# Shaping a minibinder against a Nostocaceae PIN domain protein

This site on a PIN domain-containing protein from Nostocaceae is mostly helical and mixes hydrophobic side chains with many glutamines and asparagines. A binder has to cover the greasy groups without depriving the amides of hydrogen-bond partners.

Target sequence: MKSYLLDTNIILRFANSQSLEYNLIQNTISQILLQGGQCFITPQVIIEFWVVATRPVNVNGLGWTVEQTTQAVQMLINQFDLLEETSDVFSIWLNLVKT

Starting minibinder, 93 residues: QKLEKLRKLLEKSFEERKEAAKKNGKASRAAFPRISPSEDGKGLRLGMGNESVTIYKKEKDLIKEVIAILEEQAKKGDIVAEFLANLLKGLLQ

A model of the two together, with the target as the first chain:
């Protein structure tokens, strides 16, 4: 079984259809899943993703609402496997940002 | 047959997450479909809660129809639907 660690740039390009690398990233992740590979993310990647996703478009963000970003994070955590050193820390962070 | 099961599953996800967005944006984990490899490695399983449907790489018409459902929902601002559509598009490559 092959395992892949996805970094923030990959996740942002995966999520943003305006990215130049979007089609390549989408195809690559789909092929990994089709071959039975596992994709992992870390709490730091999720936090960095949130910051960029909610940043205004005119300063290189995605301009997403808190509601949109929350559901995107839930999807990412549900779709990919979260590598946690301490899952309690991440759960606390997630609760703080959505409140 | 399979398409109708997928449509009902996806529509349930769309409605549950739409209602959550009106409140605070967080939905139940069971409202999020997950893509995983099929047991035989020849397709992807779309699962939600205790339900799943396998979509094989060879089922091109089914894949395109499911993508169309997801893209229609994505036009309404559903980021989760957009993610899923893009994952499934990889099966057409």
């Amino acid at each position: 079984m092959k395992s892949y660690l996805l970094d923030t740039n990959i996740i942002l390009r995966f999520a943003n259809s305006q990215s130049l690398e979007y089609n390549l990233i989408q195809n690559t992740i789909s092929q990994i899943l089709l071959q039975g590979g596992q994709c992992f993310i870390t709490p730091q990647v999720i936090i960095e993703f949130w910051v960029v996703a909610t940043r205004p478009v005119n300063v290189n963000g995605l301009g997403w609402t808190v509601e949109q970003t929350t559901q995107a994070v839930q999807m990412l955590i549900n779709q990919f496997d979260l590598l946690e050193e301490t899952s309690d820390v991440f759960s606390i962070w997630l609760n703080l940002v959505k409140t | 047959q399979k398409l109708e099961k997928l449509r009902k599953l996806l529509e349930k996800s769309f409605e549950e997450r739409k209602e959550a967005a009106k409140k605070n944006g967080k939905a139940s984990r069971a409202a999020f479909p997950r893509i995983s490899p099929s047991e035989d490695g020849k397709g992807l399983r779309l699962g939600m809660g205790n339900e799943s449907v396998t979509i094989y790489k060879k089922e091109k018409d089914l894949i395109k129809e499911v993508i169309a459902i997801l893209e229609e929902q994505a036009k309404k601002g559903d980021i989760v639907a957009e993610f899923l559509a893009n994952l499934l598009k990889g099966l057409l490559q």

All structures and binding changes here are computed predictions, not measurements. Each candidate makes substitutions in the binder, starting from the best design so far.

## 1. F32M + I79G

F32M + I79G is predicted to bind worse than the start. The binder's loop residue Phe32 lies across target Gln71, Gln74, Met75 and Asn78, whereas methionine reaches only Met75 and Asn78. In helix 3, glycine gives up Ile79's packing against target Trp64 and Gln68. Either loss could be responsible.

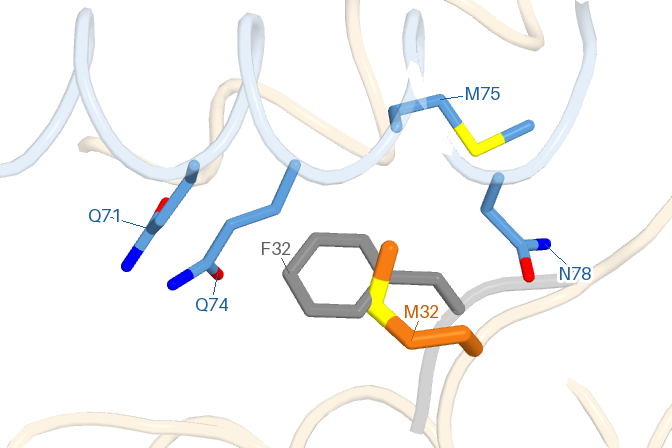
F32M, with the old side chain gray, the new one orange, and target Gln71, Gln74, Met75 and Asn78 blue. Dashes in these pictures mark polar contacts in a single prediction; the text goes by what most predictions agree on, which may be fewer bonds.

## 2. R34Y + V80Q

R34Y + V80Q ranks worse. Arg34, in binder strand 1, hydrogen-bonds to the target's Asn78 backbone and rests against Gln79; tyrosine only grazes them. Binder Gln80 keeps valine's contact with target Met75 but loses Gln71.

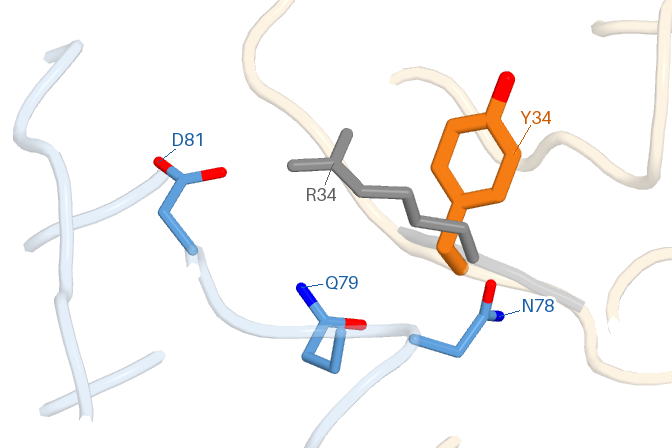
R34Y beside target Asn78, Gln79 and Asp81.

## 3. E11Q + F83A

E11Q + F83A is predicted to strengthen binding and is carried forward. Binder position 11 makes no lasting contact either way. In helix 3, Phe83 meets target Phe14, Ala15, Met75 and Leu76. Alanine retains Phe14 and Met75, while binder Leu87 gains packing against target Ile29 and Ser30. The smaller side chain may let the helix settle differently, though neither substitution is tested alone.

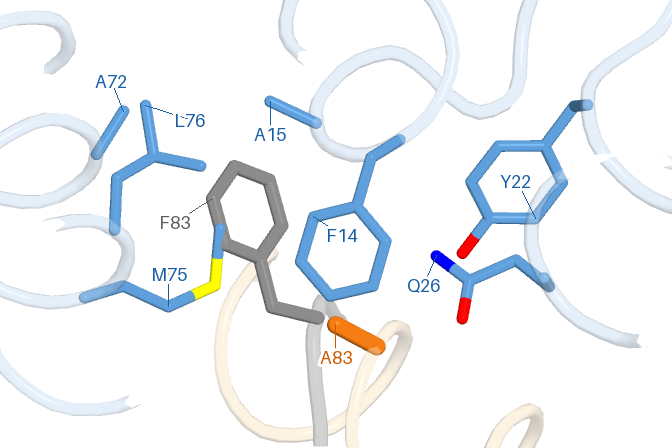
F83A among target residues including Phe14, Ala15, Met75 and Leu76.

## 4. V80K

The predicted effect of V80K is negative. Lysine still touches target Met75, but binder Arg17, Gly25 and Ala27 lose backbone hydrogen bonds with target Gln71 or Gln74. A long, charged side chain may displace this neighboring region.

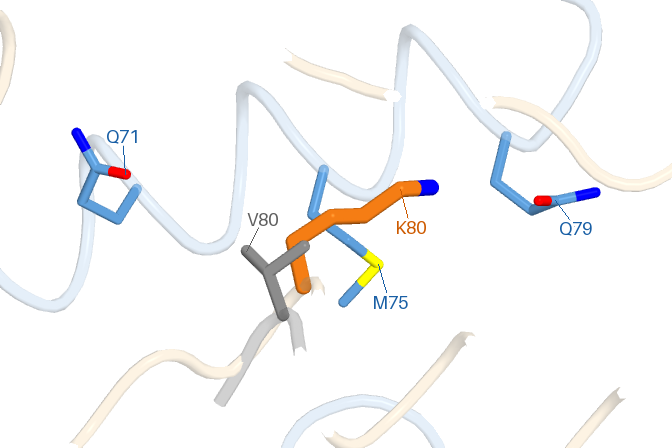
V80K near target Gln71, Met75 and Gln79.

## 5. E15K + M48A

E15K + M48A ranks better and becomes the best design so far. Neither position, in helix 1 and strand 2 respectively, steadily touches the target before or after. Binder Arg17 regains packing against target Gln71 while backbone hydrogen bonds disappear elsewhere, so the contacts do not clearly explain the gain.

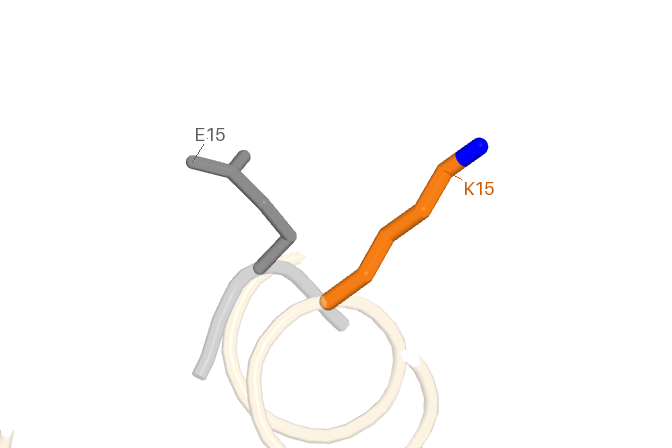
E15K, with no target residue near enough to draw.

## 6. A21N + Q93H

A21N + Q93H is predicted to weaken binding. In helix 1, Ala21 grazes target Gln71, whereas asparagine meets Glu67. The binder's last residue stays marginal as histidine. Binder Glu82 loses contact with target Tyr22, but no clear cause emerges.

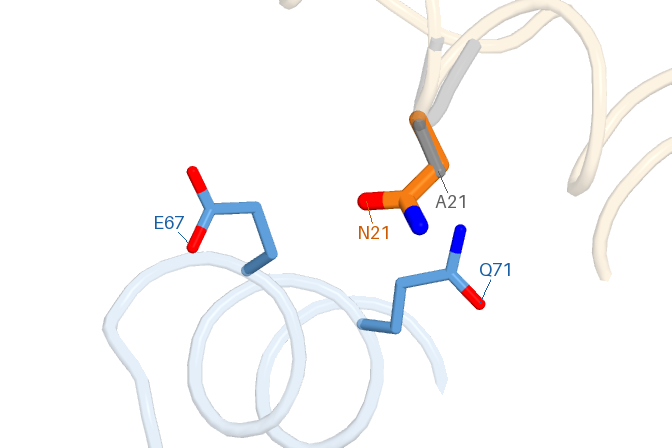
A21N beside target Glu67 and Gln71.

## 7. I35W + L91G

I35W + L91G ranks about the same and is not kept. Tryptophan preserves Ile35's backbone hydrogen bond to target Gln79 but loses its packing against Leu33. Binder Leu91 only brushes target Leu34, so glycine probably sacrifices little.

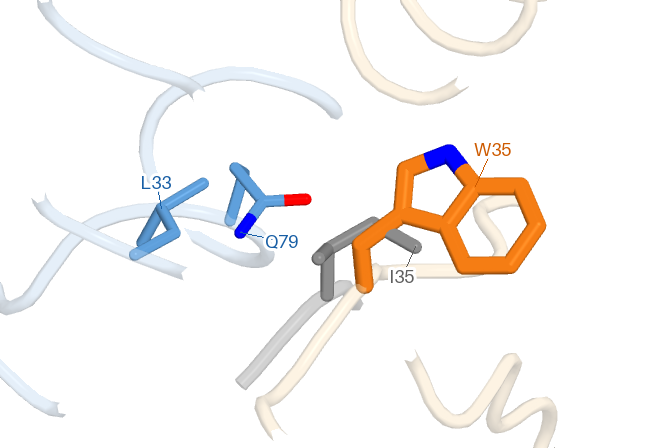
I35W near target Leu33 and Gln79.

## 8. R17L

R17L is predicted to bind far worse. Arg17, in helix 1, both packs against target Gln71 and makes a backbone hydrogen bond with it; leucine holds no steady contact. This isolated substitution suggests that arginine's reach and polarity matter here.

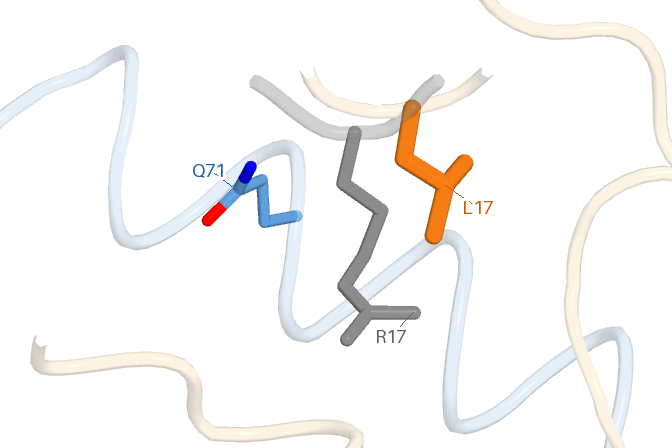
R17L with target Gln71.

## 9. F32V + E82A

F32V + E82A has a strongly negative predicted effect. Valine holds target Asn78 but loses the ring's contacts with Gln71, Gln74 and Met75. Alanine largely gives up Glu82's packing against target Tyr22, and binder Arg17 lets go of target Gln71. Both ends of the site lose contacts.

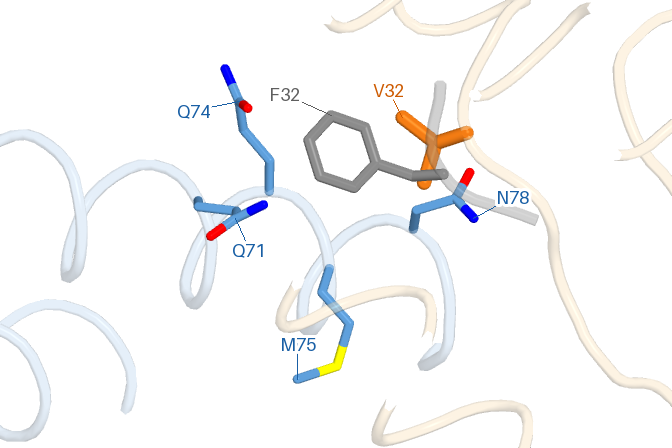
F32V with target Gln71, Gln74, Met75 and Asn78.

## 10. P37D + A83R

P37D + A83R ranks far worse, and the binder cannot be placed reliably. Beforehand, its Pro37 rests on target Leu33 and Gly36, and its Ala83 on target Phe14. Both substitutions bring charge to nonpolar contacts, where shedding water is probably costly.

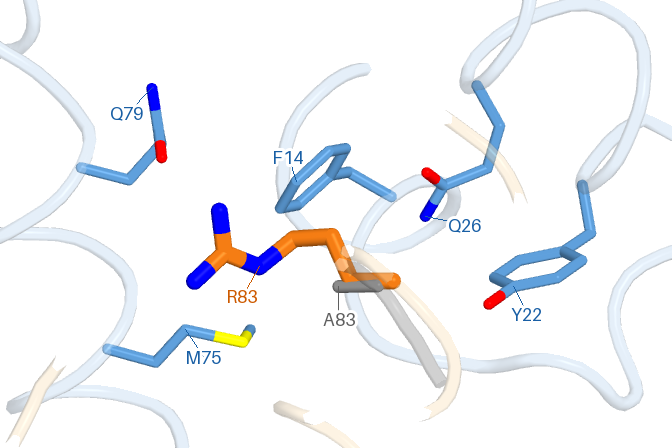
A83R, laid onto the earlier design's pose, near target Phe14, Tyr22, Gln26, Met75 and Gln79.

## 11. F32M + L44H

F32M + L44H is predicted to weaken binding greatly. Methionine again covers less than phenylalanine, here only target Gln74 and Asn78. In strand 2, Leu44 spans target Leu33 and Leu34, while the more polar histidine keeps only Leu34. Binder Ile35 and Pro37 also lose Leu33, suggesting a loosened hydrophobic cluster.

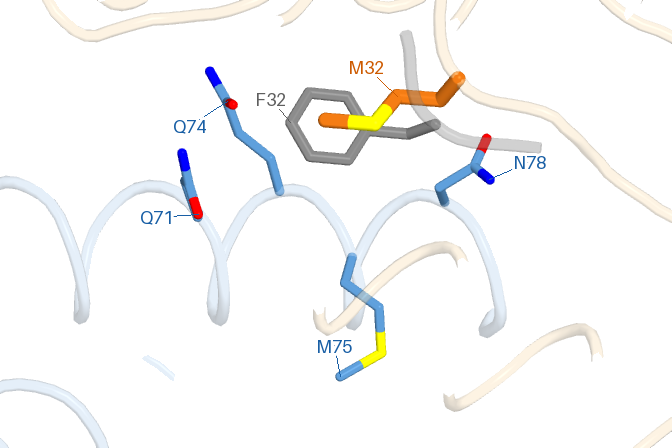
F32M beside target Gln71, Gln74, Met75 and Asn78.

## 12. N86S + Q93L

The predicted effect of N86S + Q93L is neutral, and neither is kept. Serine preserves Asn86's hydrogen bond to target Tyr22 and contact with Gln26, adding packing against Tyr22. Leu93, like the glutamine it replaces, hardly reaches target Asn27 and Gln31.

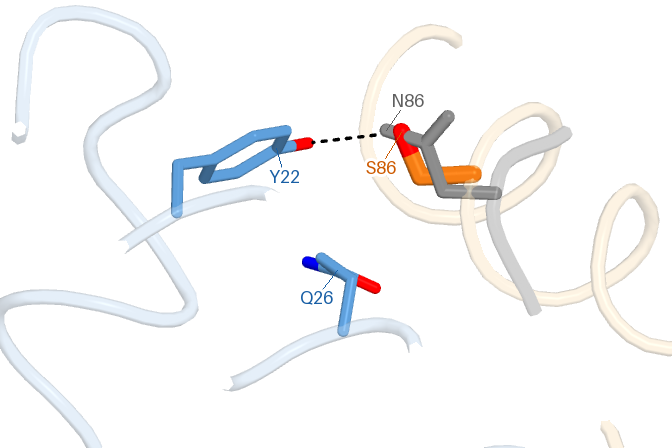
N86S beside target Tyr22 and Gln26.

## 13. R17S + L87F

R17S + L87F is predicted to bind far worse, with no dependable arrangement of the complex. Serine removes the arginine that reaches target Gln71. Phenylalanine adds bulk where Leu87 fits against target Phe14, Ile29, Ser30 and Leu33. Their effects cannot be separated.

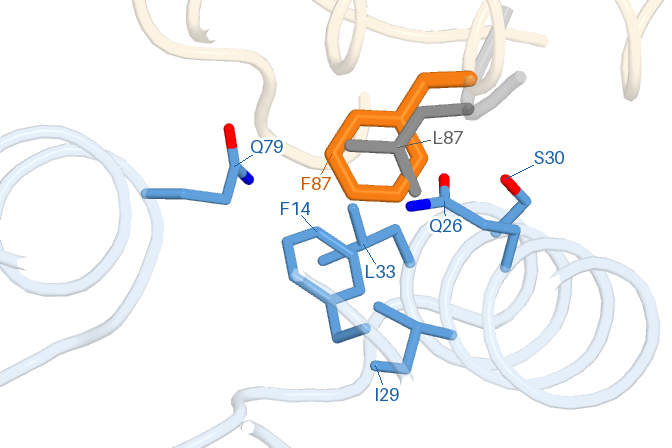
L87F among target residues including Phe14, Ile29, Ser30 and Leu33.

## 14. I35K + L87I

I35K + L87I ranks far worse, and its binding geometry is uncertain. Lysine brings charge to Ile35's contact with target Leu33. Isoleucine branches closer to the backbone than Leu87 and may fit poorly beside target Phe14 and Ile29.

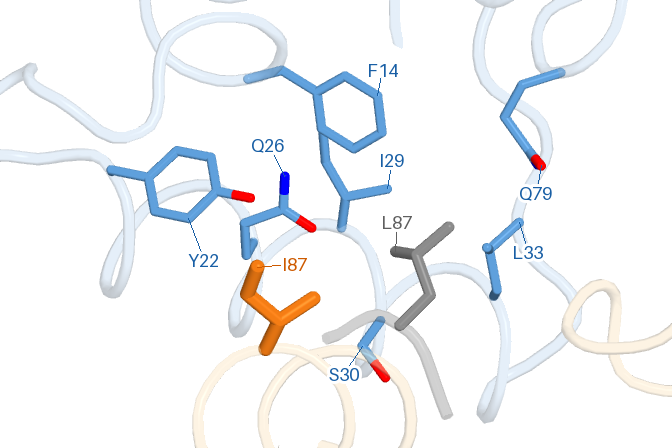
L87I, superimposed on the earlier design's pose, near target Phe14, Ile29, Ser30 and Leu33.

## 15. N86A

N86A is predicted to bind better and is carried forward. Alanine trades the hydrogen bond to target Tyr22 for packing and still touches Gln26. Binder Glu82 gains contact with target Ser17, and binder Lys57 with target Leu34. Serine makes similar local contacts without a gain in candidate 12, so alanine's nonpolar surface or helix preference may be the difference.

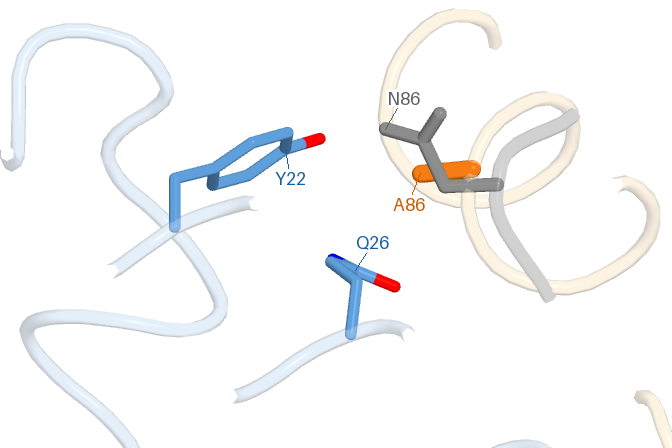
N86A with target Tyr22 and Gln26.

## 16. K26S + L87F

For K26S + L87F, the predicted effect is strongly negative. Binder loop position 26 only skims target Gln74 either way. Phe87 keeps leucine's contacts and adds target Leu33, but binder Pro37 and Leu44 lose that residue. The ring may crowd out its neighbors.

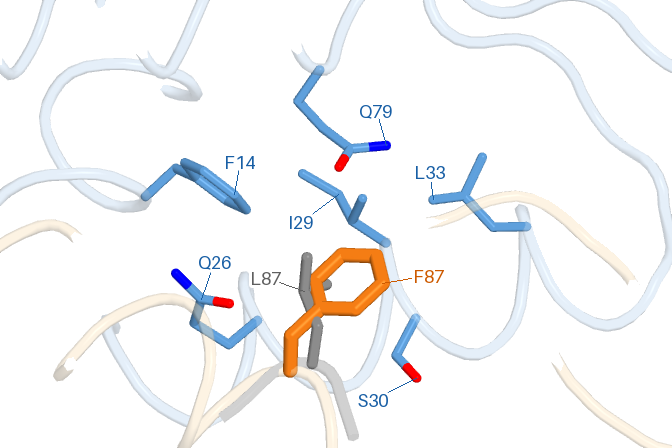
L87F near target Phe14, Ile29, Ser30 and Leu33.

## 17. R34N

R34N leaves predicted binding about unchanged and is not adopted. Asparagine retains the hydrogen bond to the target's Asn78 backbone and the packing against Gln79. Arginine's salt bridge to target Asp81 is lost and appears dispensable.

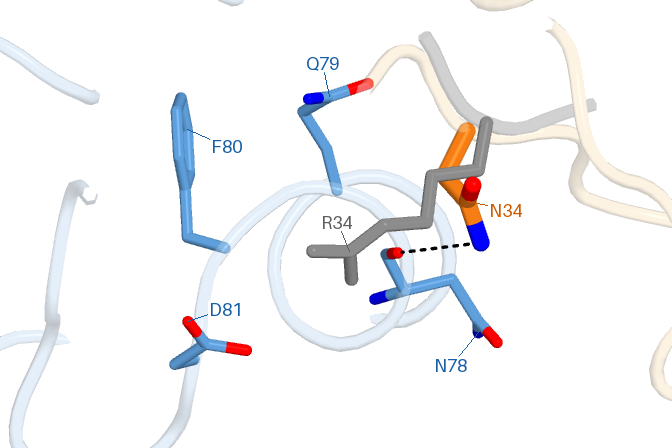
R34N beside target Asn78, Gln79, Phe80 and Asp81.

## The final design and what the target favors

The best design overall is candidate 15, which carries E11Q + E15K + M48A + F83A + N86A. It is predicted to bind far better than the start, with a confidently modelled interface.

Final sequence: QKLEKLRKLLQKSFKERKEAAKKNGKASRAAFPRISPSEDGKGLRLGAGNESVTIYKKEKDLIKEVIAILEEQAKKGDIVAEALAALLKGLLQ

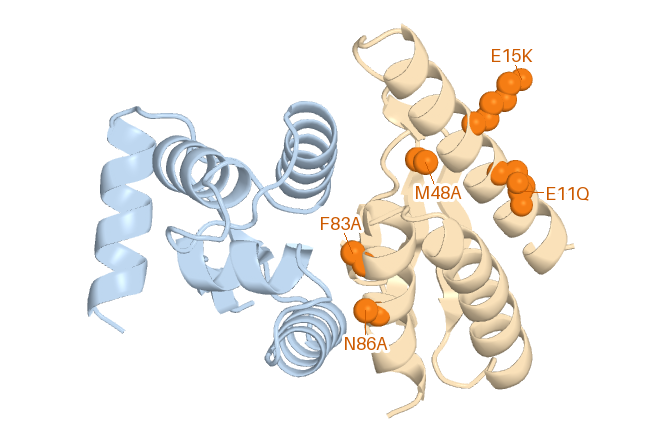
The final complex, with the target pale blue, the binder pale orange, and side chains that differ from the start as orange spheres.

The predictions favor compact, nonpolar side chains along binder helix 3: Val80 on target Met75, Ala83 on target Phe14 and Met75, Ala86 on target Tyr22 and Gln26, and Leu87 on target Phe14, Ile29 and Ser30. Of the retained substitutions, only N86A is tested alone.

Around target Gln71, they favor the binder's long, polar Arg17 and broad, aromatic Phe32. Binder Ile35, Pro37 and Leu44 supply hydrophobic cover for target Leu33, while position 34 suits a donor to the target's Asn78 backbone, either arginine or asparagine.

The predictions argue against shortening binder residues 17 or 32, placing long polar side chains at 80, introducing charge at 35, 37 or 83, using histidine at 44, or reshaping Leu87. Most of these cautions rest on paired substitutions; R17L and V80K give the most direct evidence.